The target was a RiboL-PSP-HEPN domain-containing protein from Rhodobacterales, possibly just one domain of it.

Target sequence: MLPVLKQMMMVNVQQEATILAGFEVNYSKTDEHPSGADRLFKVMMRFEFSLKEIGYCQTARNQNAEVDWDRFANESLGVPFFDAIKAAGDVNVLLQTPPKRQIVDGQGYLNWEQVGAVSNIQELIGSLRRVRNNLFHGGKSGDPDKDRNDELVGNALSLIDAILQHDHDLRMMFEGNY

Starting antibody Fv, numbered sequentially along each chain: VH: EVQLVESGGGLIQPGGSLRLSCVVSGFKLSRKFMSWIRQAPGKGLEWVSVIIQGGRTFYADSVKGRFTISRDSSQNTLYLQMNSLRAEDTAVYYCARLEPPSYAWGQGTLVTVSS VL: DIQMTQSPSPLSASVGDRVTITCQASQDISYRLNWYQQKPGKAPKLLIHDASNLEAGVPSRFSGSGSGTDFTFTISSLQPEDIATYYCQQDRSFSFTFGGGTKVEIK

Folding the sequences together gives this model.
Amino acid sequence: MLPVLKQMMMVNVQQEATILAGFEVNYSKTDEHPSGADRLFKVMMRFEFSLKEIGYCQTARNQNAEVDWDRFANESLGVPFFDAIKAAGDVNVLLQTPPKRQIVDGQGYLNWEQVGAVSNIQELIGSLRRVRNNLFHGGKSGDPDKDRNDELVGNALSLIDAILQHDHDLRMMFEGNY
Amino acid sequence: EVQLVESGGGLIQPGGSLRLSCVVSGFKLSRKFMSWIRQAPGKGLEWVSVIIQGGRTFYADSVKGRFTISRDSSQNTLYLQMNSLRAEDTAVYYCARLEPPSYAWGQGTLVTVSS
Amino acid sequence: DIQMTQSPSPLSASVGDRVTITCQASQDISYRLNWYQQKPGKAPKLLIHDASNLEAGVPSRFSGSGSGTDFTFTISSLQPEDIATYYCQQDRSFSFTFGGGTKVEIK
């Protein structure tokens, strides 16, 4: 190996090793995630920021700000949006076979609970949030059903795209041209 | 019925200050982007400033550092504080909601900056 | 701020003429362009949003087209009540800049 290449490799390794230096981590378990998951995380970060900036926020404990998902679902989207998104057929997996809930069962084991078909806009938004939460909180690490997880992420991105086409103020903040 | 009523215009010397008000009825102004637009006599429309629902503000380059947009949600009133006024700030000032398809404009208030 | 250049600046035409107004943006604004009509002593009225979407109640003789930096507003057959000044306005960025306006007059 040429000395220059070795030095370049050492600098890169040294930077990462300085961060979390006491650990050797097999990140391939995290890297084995659905197609589009990285895009969904970036999109969700902008989406939630933008919802708060256009006023869909509420006070949680200790006056912490959080997204007011129910008010957004009811006031911006509502029944007309829900009927339109059902008719379009672009998010059928989120509607018909939404993501499962991760639970701690009665024996203290980590497990998955089925969630029934979505019947309203609040439940559809809940399914969107659960796709991100299940991925982010590690519930899907190493999950063998990659095709289903890819469909859930694809449906989540399709739903966000439809919402951004629907809500002008949200789209303006989301695009970030300021 | 949506109504936007501007007030606070008048004659002011260069370097002076004025505060414009816009009383809004028919919707909660904190639920919409709210803008100020001005039109100099015989001239075109010029966007001045916007405040969005979370309180973030943006300004035209021509007024940055001199004008401040704000609101009082309890009074459903939009404000424009204008400092260091110049002759070129002479215009009719409108408050407006510019978001299609839902838009609304006030009737305007005249600001004249002259010695 | 994104600069919006309108032409022609004044325009004279006869009743029944096809009238065309152009608007150029200083940078790509995609389809994020609106067209307003302002009659003397009145607040502006939105005619078209997102380059080509006609507002409810606006006569079908009004139309818009374009994307990117070049936009066109057309009155297919000018009527006497269309005497007004027309403005383009971008909403791609939070500067919401207007064009300089085009005053349309009857010859």

Nothing was measured in the lab; every structure and outcome here is a computed prediction.

## Variant 1: VH 99 and VL 50

The first variant combined E to W at VH position 99, in CDR-H3, with D to E at VL position 50, in CDR-L2. VH E99 had packed against the target's H168 and D169, acid beside acid, while VL D50 had no stable contact. The predicted binding call was a loss. VH W99 hydrogen-bonded to target H168 and packed against it and M172, and VL E50 formed a salt bridge with R171, but VH Q53 lost its hydrogen bond to D169. The indole may have been too bulky, though neither substitution was tested alone. The starting design remained the reference.

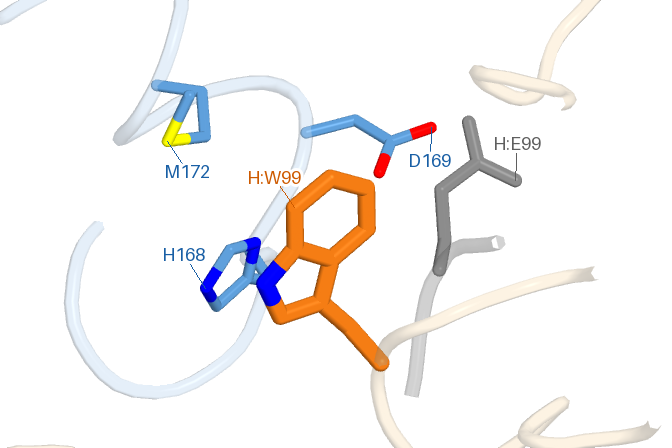
E to W at VH position 99, with the old side chain gray, the new one orange and target H168, D169 and M172 blue. The close-ups each come from a single predicted structure, whose polar contacts are dashed; the text follows the consensus of the predictions, so the two can differ.

## Variant 2: VH 54 and VL 92

Next came G to L at VH position 54, in CDR-H2, with R to N at VL position 92, in CDR-L3. The glycine had made a main-chain hydrogen bond with target E53; the arginine had paired with E175 and bonded to N177 through the backbone. This variant was predicted to bind far more loosely and was dropped. It could not be placed reliably on the target, so there were no contacts to interpret, and either substitution could have been responsible.

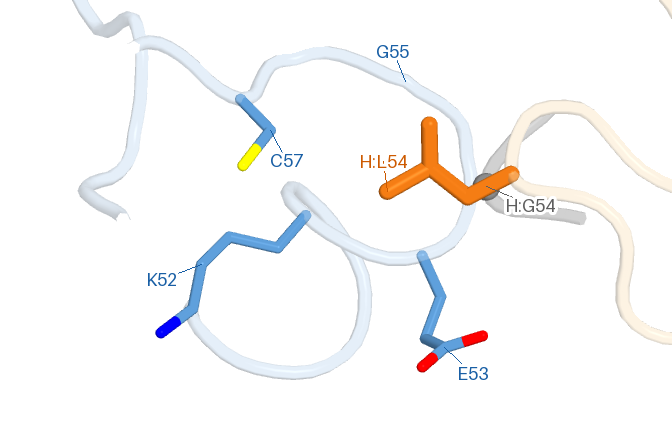
G to L at VH position 54, with target K52, E53, G55 and C57.

## Variant 3: VH 54

G to N at VH position 54 replaced the same glycine, whose only contact was the main-chain bond to target E53. In the model it behaved much like the reference and was not kept. The asparagine preserved that bond and added packing and hydrogen bonding to E53, while VH I52 lost its packing there, perhaps offsetting the benefit.

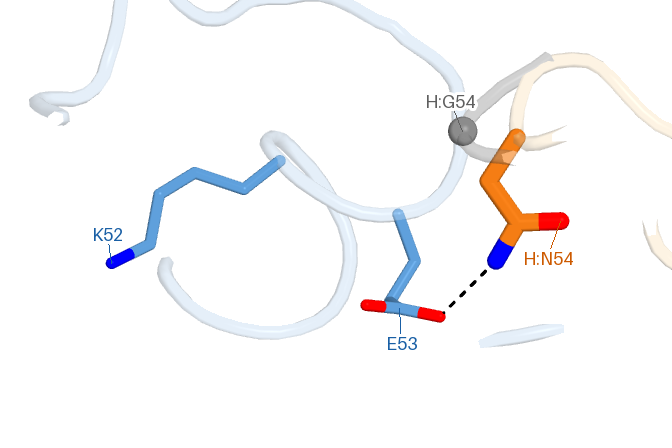
G to N at VH position 54, with target K52 and E53.

## Variant 4: VH 99

E to L at VH position 99 replaced the glutamate lying against target H168 and D169. In silico, this raised affinity. The leucine packed on D169 and M172, and VH F33 gained a backbone hydrogen bond to D169, although VH Q53 and VL D91 lost hydrogen bonds. Removing the charge repulsion and offering the methionine a hydrophobic partner probably outweighed those losses. This became the reference.

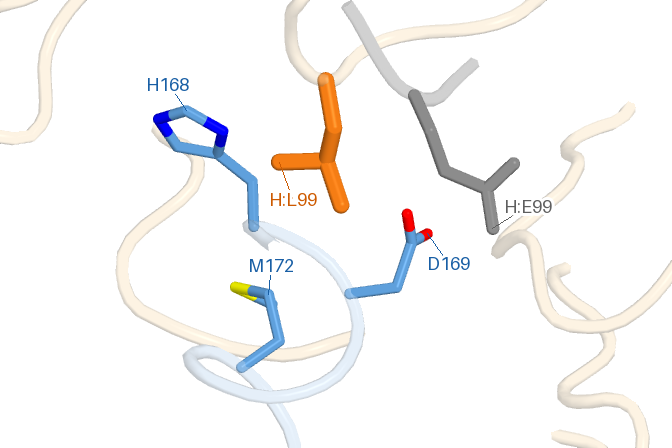
E to L at VH position 99, with target H168, D169 and M172.

## Variant 5: VH 54

G to D at VH position 54 again altered the residue bonded to target E53's main chain. The computed call for binding was a loss, and the reference stood. The bond disappeared, leaving the aspartate near E53's like charge, and VH R31 shifted, losing its salt bridge with target E75. Repulsion between the carboxylates was the likely cause.

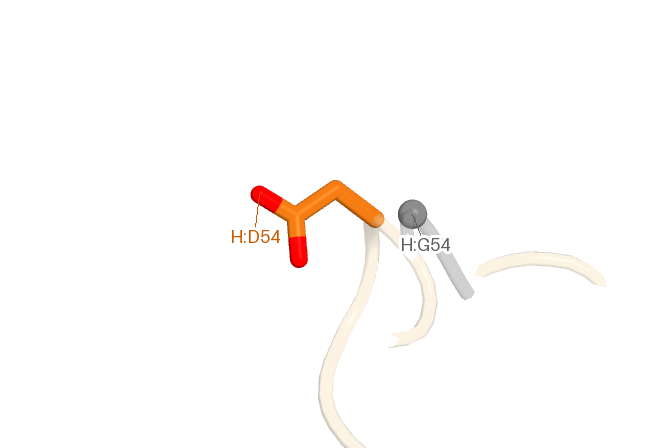
G to D at VH position 54, with the old binder laid onto the new pose and no target residue near enough to draw.

## Variant 6: VH 54

G to N at VH position 54, at the main-chain link to target E53, was now tried alongside VH L99. It was predicted to bind more tightly and became the reference. The asparagine engaged E53 as before. VH Q53 recovered its hydrogen bond to target D169, VL D50 paired with R171, and VH R56 traded its E53 salt bridge for packing on Y178. A neutral amide can donate a hydrogen bond to an acid without repelling it, which probably helped. The contacts did not fully explain why the benefit appeared only with VH L99.

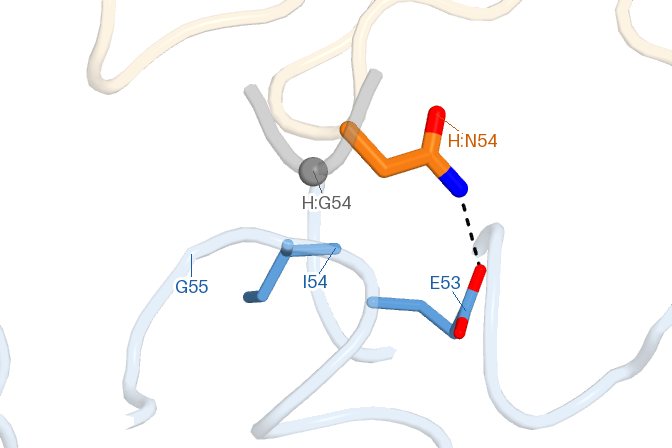
G to N at VH position 54, with target E53, I54 and G55.

## Variant 7: VH 33

F to Y at VH position 33, in CDR-H1, added a hydroxyl to a ring that packed on target D169 and M172. The modelled variant behaved as a severely compromised binder and was discarded. The tyrosine kept the backbone bond to D169 and the M172 contact but stopped packing on D169. VH N54 lost its main-chain bond to target E53, and the salt bridges to E75 and R171 broke. There was probably no room for the hydroxyl without displacing neighboring contacts.

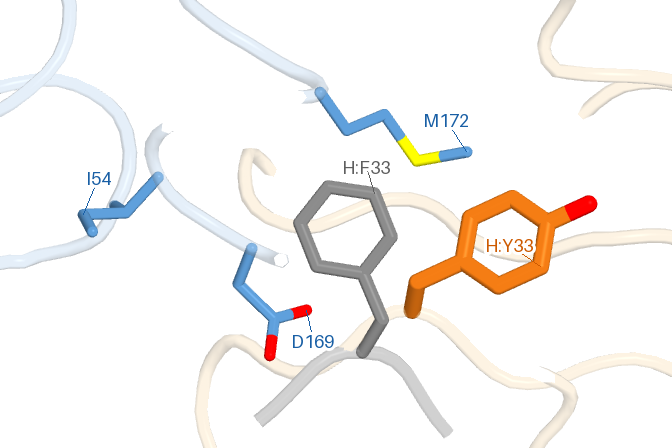
F to Y at VH position 33, with target I54, D169 and M172.

## Variant 8: VH 99 and VL 31

L to I at VH position 99 came with Y to N at VL position 31, in CDR-L1. The leucine had packed on target H168, D169 and M172; the tyrosine had no consistent contact. In silico, the pair lowered affinity sharply, so neither was kept. The isoleucine retained H168 and M172 but lost D169, VL N31 made no stable contact, and VH N54's main-chain bond to E53 disappeared. Branching nearer the backbone may have spoiled the fit, but an indirect effect from VL could not be excluded.

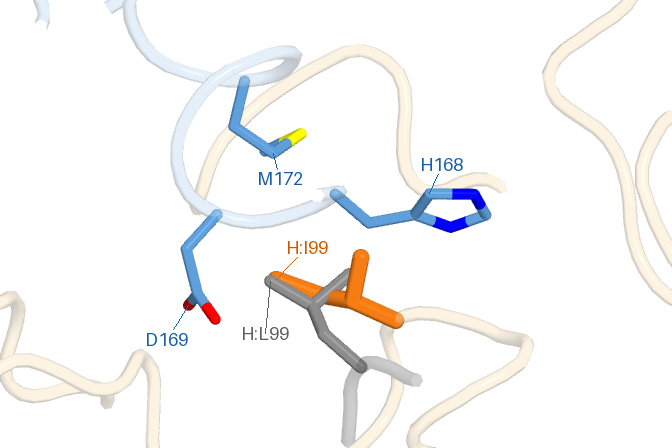
L to I at VH position 99, with target H168, D169 and M172.

## Variant 9: VH 29 and VL 32

L to V at VH position 29, in CDR-H1, accompanied R to Y at VL position 32, in CDR-L1. The leucine had no stable target contact. The arginine had paired with target E175 but also lay against the positive R171. The predicted binding call was a gain, and both substitutions entered the reference. VL Y32 packed on R171 and E175 and hydrogen-bonded to E175, while VL D91 replaced VL D50 as R171's salt-bridge partner. Relief of repulsion was a plausible reason, although VH V29, still without a contact, may have contributed indirectly.

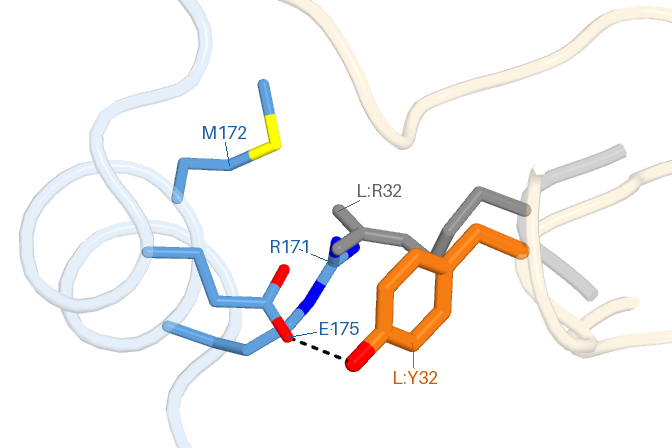
R to Y at VL position 32, with target R171, M172 and E175.

## Variant 10: VL 50

D to N at VL position 50 neutralized a residue that only grazed target H168. It was predicted to bind about as tightly as the reference, which was retained. The asparagine was equally peripheral; VL Y32 lost its hydrogen bond to E175, while VH R56 regained E53. With VL D91 serving target R171, this charge seemed dispensable.

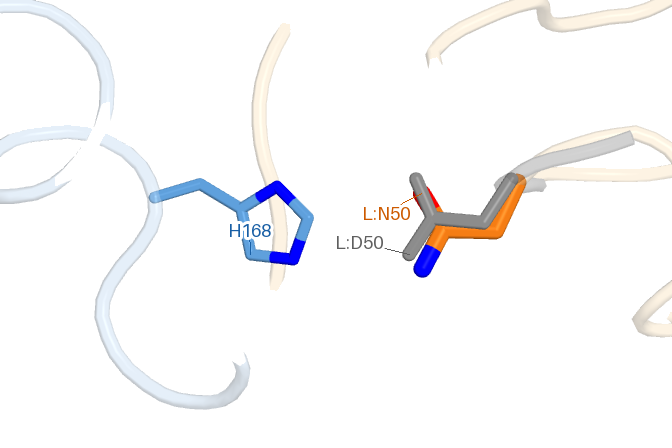
D to N at VL position 50, with target H168.

## Variant 11: VL 93

S to T at VL position 93, in CDR-L3, enlarged a residue in faint contact with target M172 and N177. It behaved as an equivalent binder in the prediction and was not adopted. The contacts stayed faint, so the added methyl apparently found little to pack against.

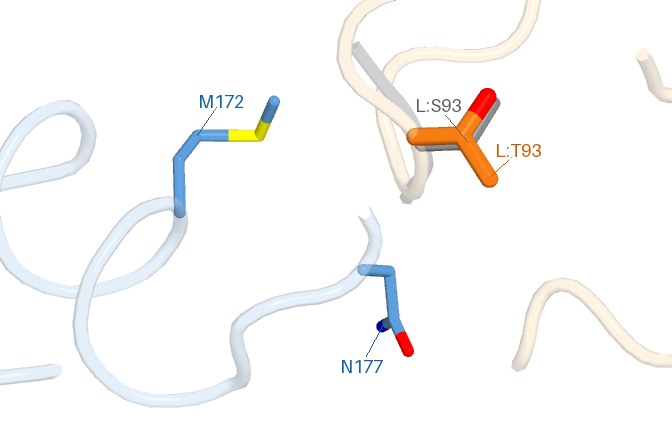
S to T at VL position 93, with target M172 and N177.

## Variant 12: VH 52

I to L at VH position 52, in CDR-H2, reshaped a side chain that just brushed target M173. In silico, affinity fell, and the isoleucine stayed. The leucine brushed M173 too, and the contacts offered no explanation.

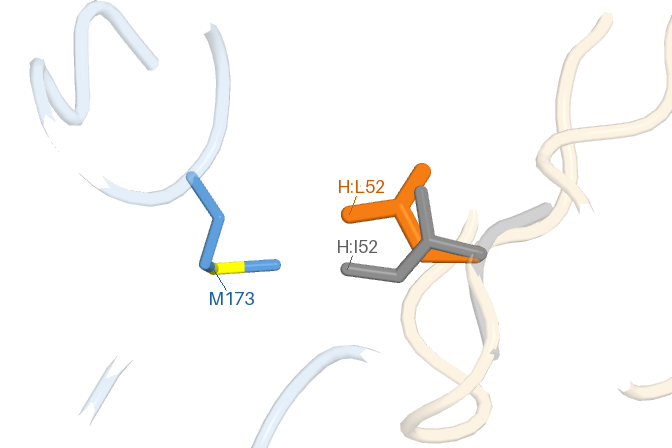
I to L at VH position 52, with target M173.

## Variant 13: VH 54

N to D at VH position 54 put a charge on the residue that packed against and hydrogen-bonded to target E53. The computed binding call was a loss, leaving the reference in place. Those interactions gave way to two nearby negative charges. Because the side chains are almost identical in shape, this pointed to charge and the lost hydrogen-bond donor rather than size.

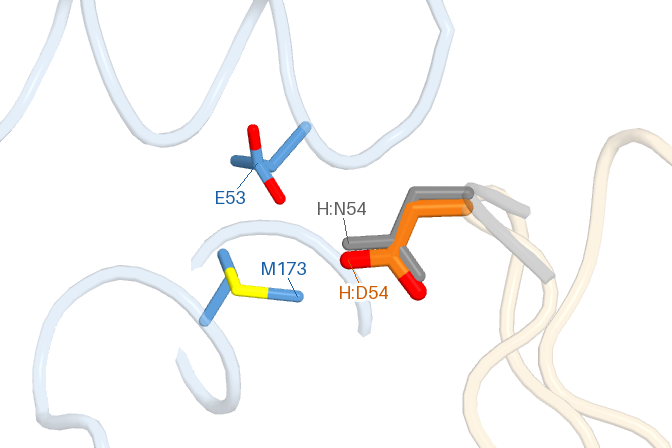
N to D at VH position 54, with target E53 and M173.

## Variant 14: VH 102

S to G at VH position 102 trimmed a CDR-H3 residue with no stable target contact. Binding was predicted to match the reference, and the serine stayed. The glycine made no contact either, and new interactions of VH F33 with target I54 and VH R56 with E53 brought no evident benefit.

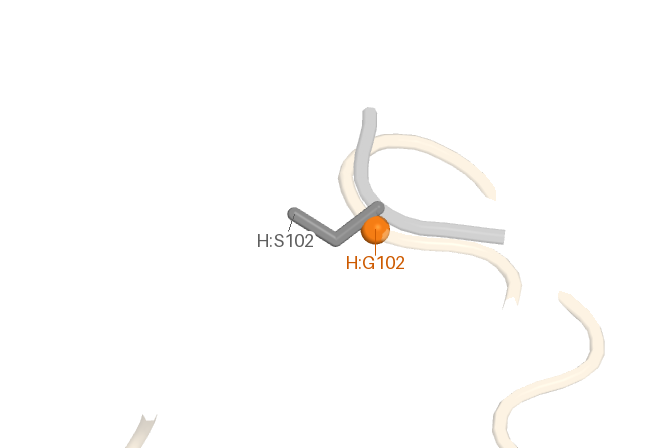
S to G at VH position 102, with no target residue near enough to draw.

## Variant 15: VH 58

F to S at VH position 58 removed a CDR-H2 ring that packed on target Y178. The modelled binder behaved about like the reference and was not carried forward. The serine lost the contact, suggesting it had contributed little, perhaps because VH R56 and VL F94 also covered Y178.

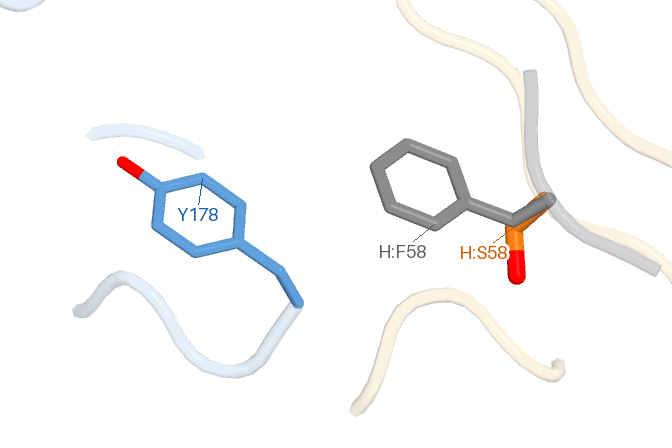
F to S at VH position 58, with target Y178.

## Variant 16: VL 50 and VL 93

D to N at VL position 50 was combined with S to T at VL position 93. The original residues had lightly touched target H168 and the M172/N177 pair, respectively. In silico, affinity was essentially unaltered, and the reference stood. VL N50 stayed marginal and VL T93 packed on N177, apparently too small an addition to matter.

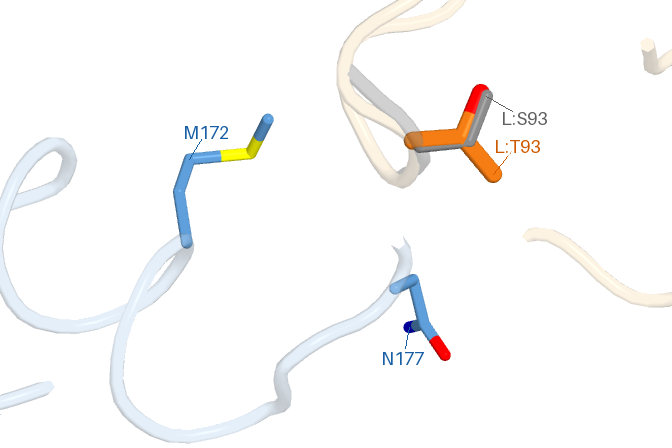
S to T at VL position 93, with target M172 and N177.

## What the target wants

The best design was variant 9, with a confidently modelled interface and far better predicted binding than the start. It carried L to V at position 29, G to N at 54 and E to L at 99 in VH, and R to Y at 32 in VL.

Final design: VH: EVQLVESGGGLIQPGGSLRLSCVVSGFKVSRKFMSWIRQAPGKGLEWVSVIIQNGRTFYADSVKGRFTISRDSSQNTLYLQMNSLRAEDTAVYYCARLLPPSYAWGQGTLVTVSS VL: DIQMTQSPSPLSASVGDRVTITCQASQDISYYLNWYQQKPGKAPKLLIHDASNLEAGVPSRFSGSGSGTDFTFTISSLQPEDIATYYCQQDRSFSFTFGGGTKVEIK

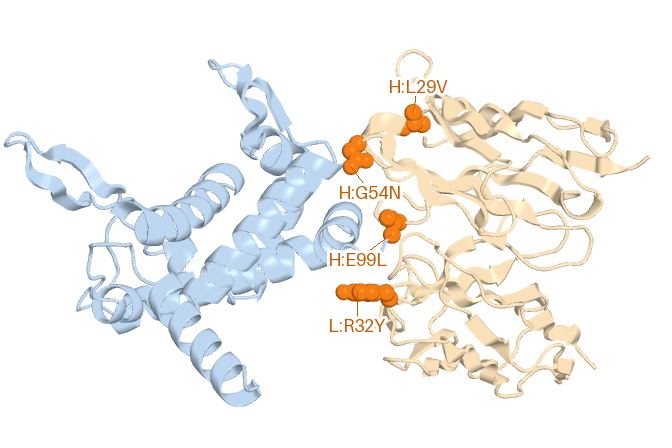
The final complex, with the target pale blue, the binder pale orange and side chains differing from the start as orange spheres.

The predictions favored hydrophobic packing on the target's helical H168, D169 and M172, supplied by VH F33, L99 and P100. VL F94 and F96 also covered M172, with F94 extending to N177 and Y178, though neither was varied. Around this core, target D169 took polar partners in VH Q53 and R97, and E53 suited a neutral amide at VH 54 once VH L99 was present. The R171/E175 pair was served by an uncharged aromatic at VL 32, introduced together with VH V29, and an acid at VL 91.

The predictions argued against acids at VH 54 and 99, tyrosine at VH 33 and leucine at VH 52. Tryptophan or isoleucine at VH 99 and leucine at VH 54 were suspect, but appeared only in double substitutions. VH 58 and 102 and VL 50 and 93 tolerated the single substitutions tried without a predicted gain.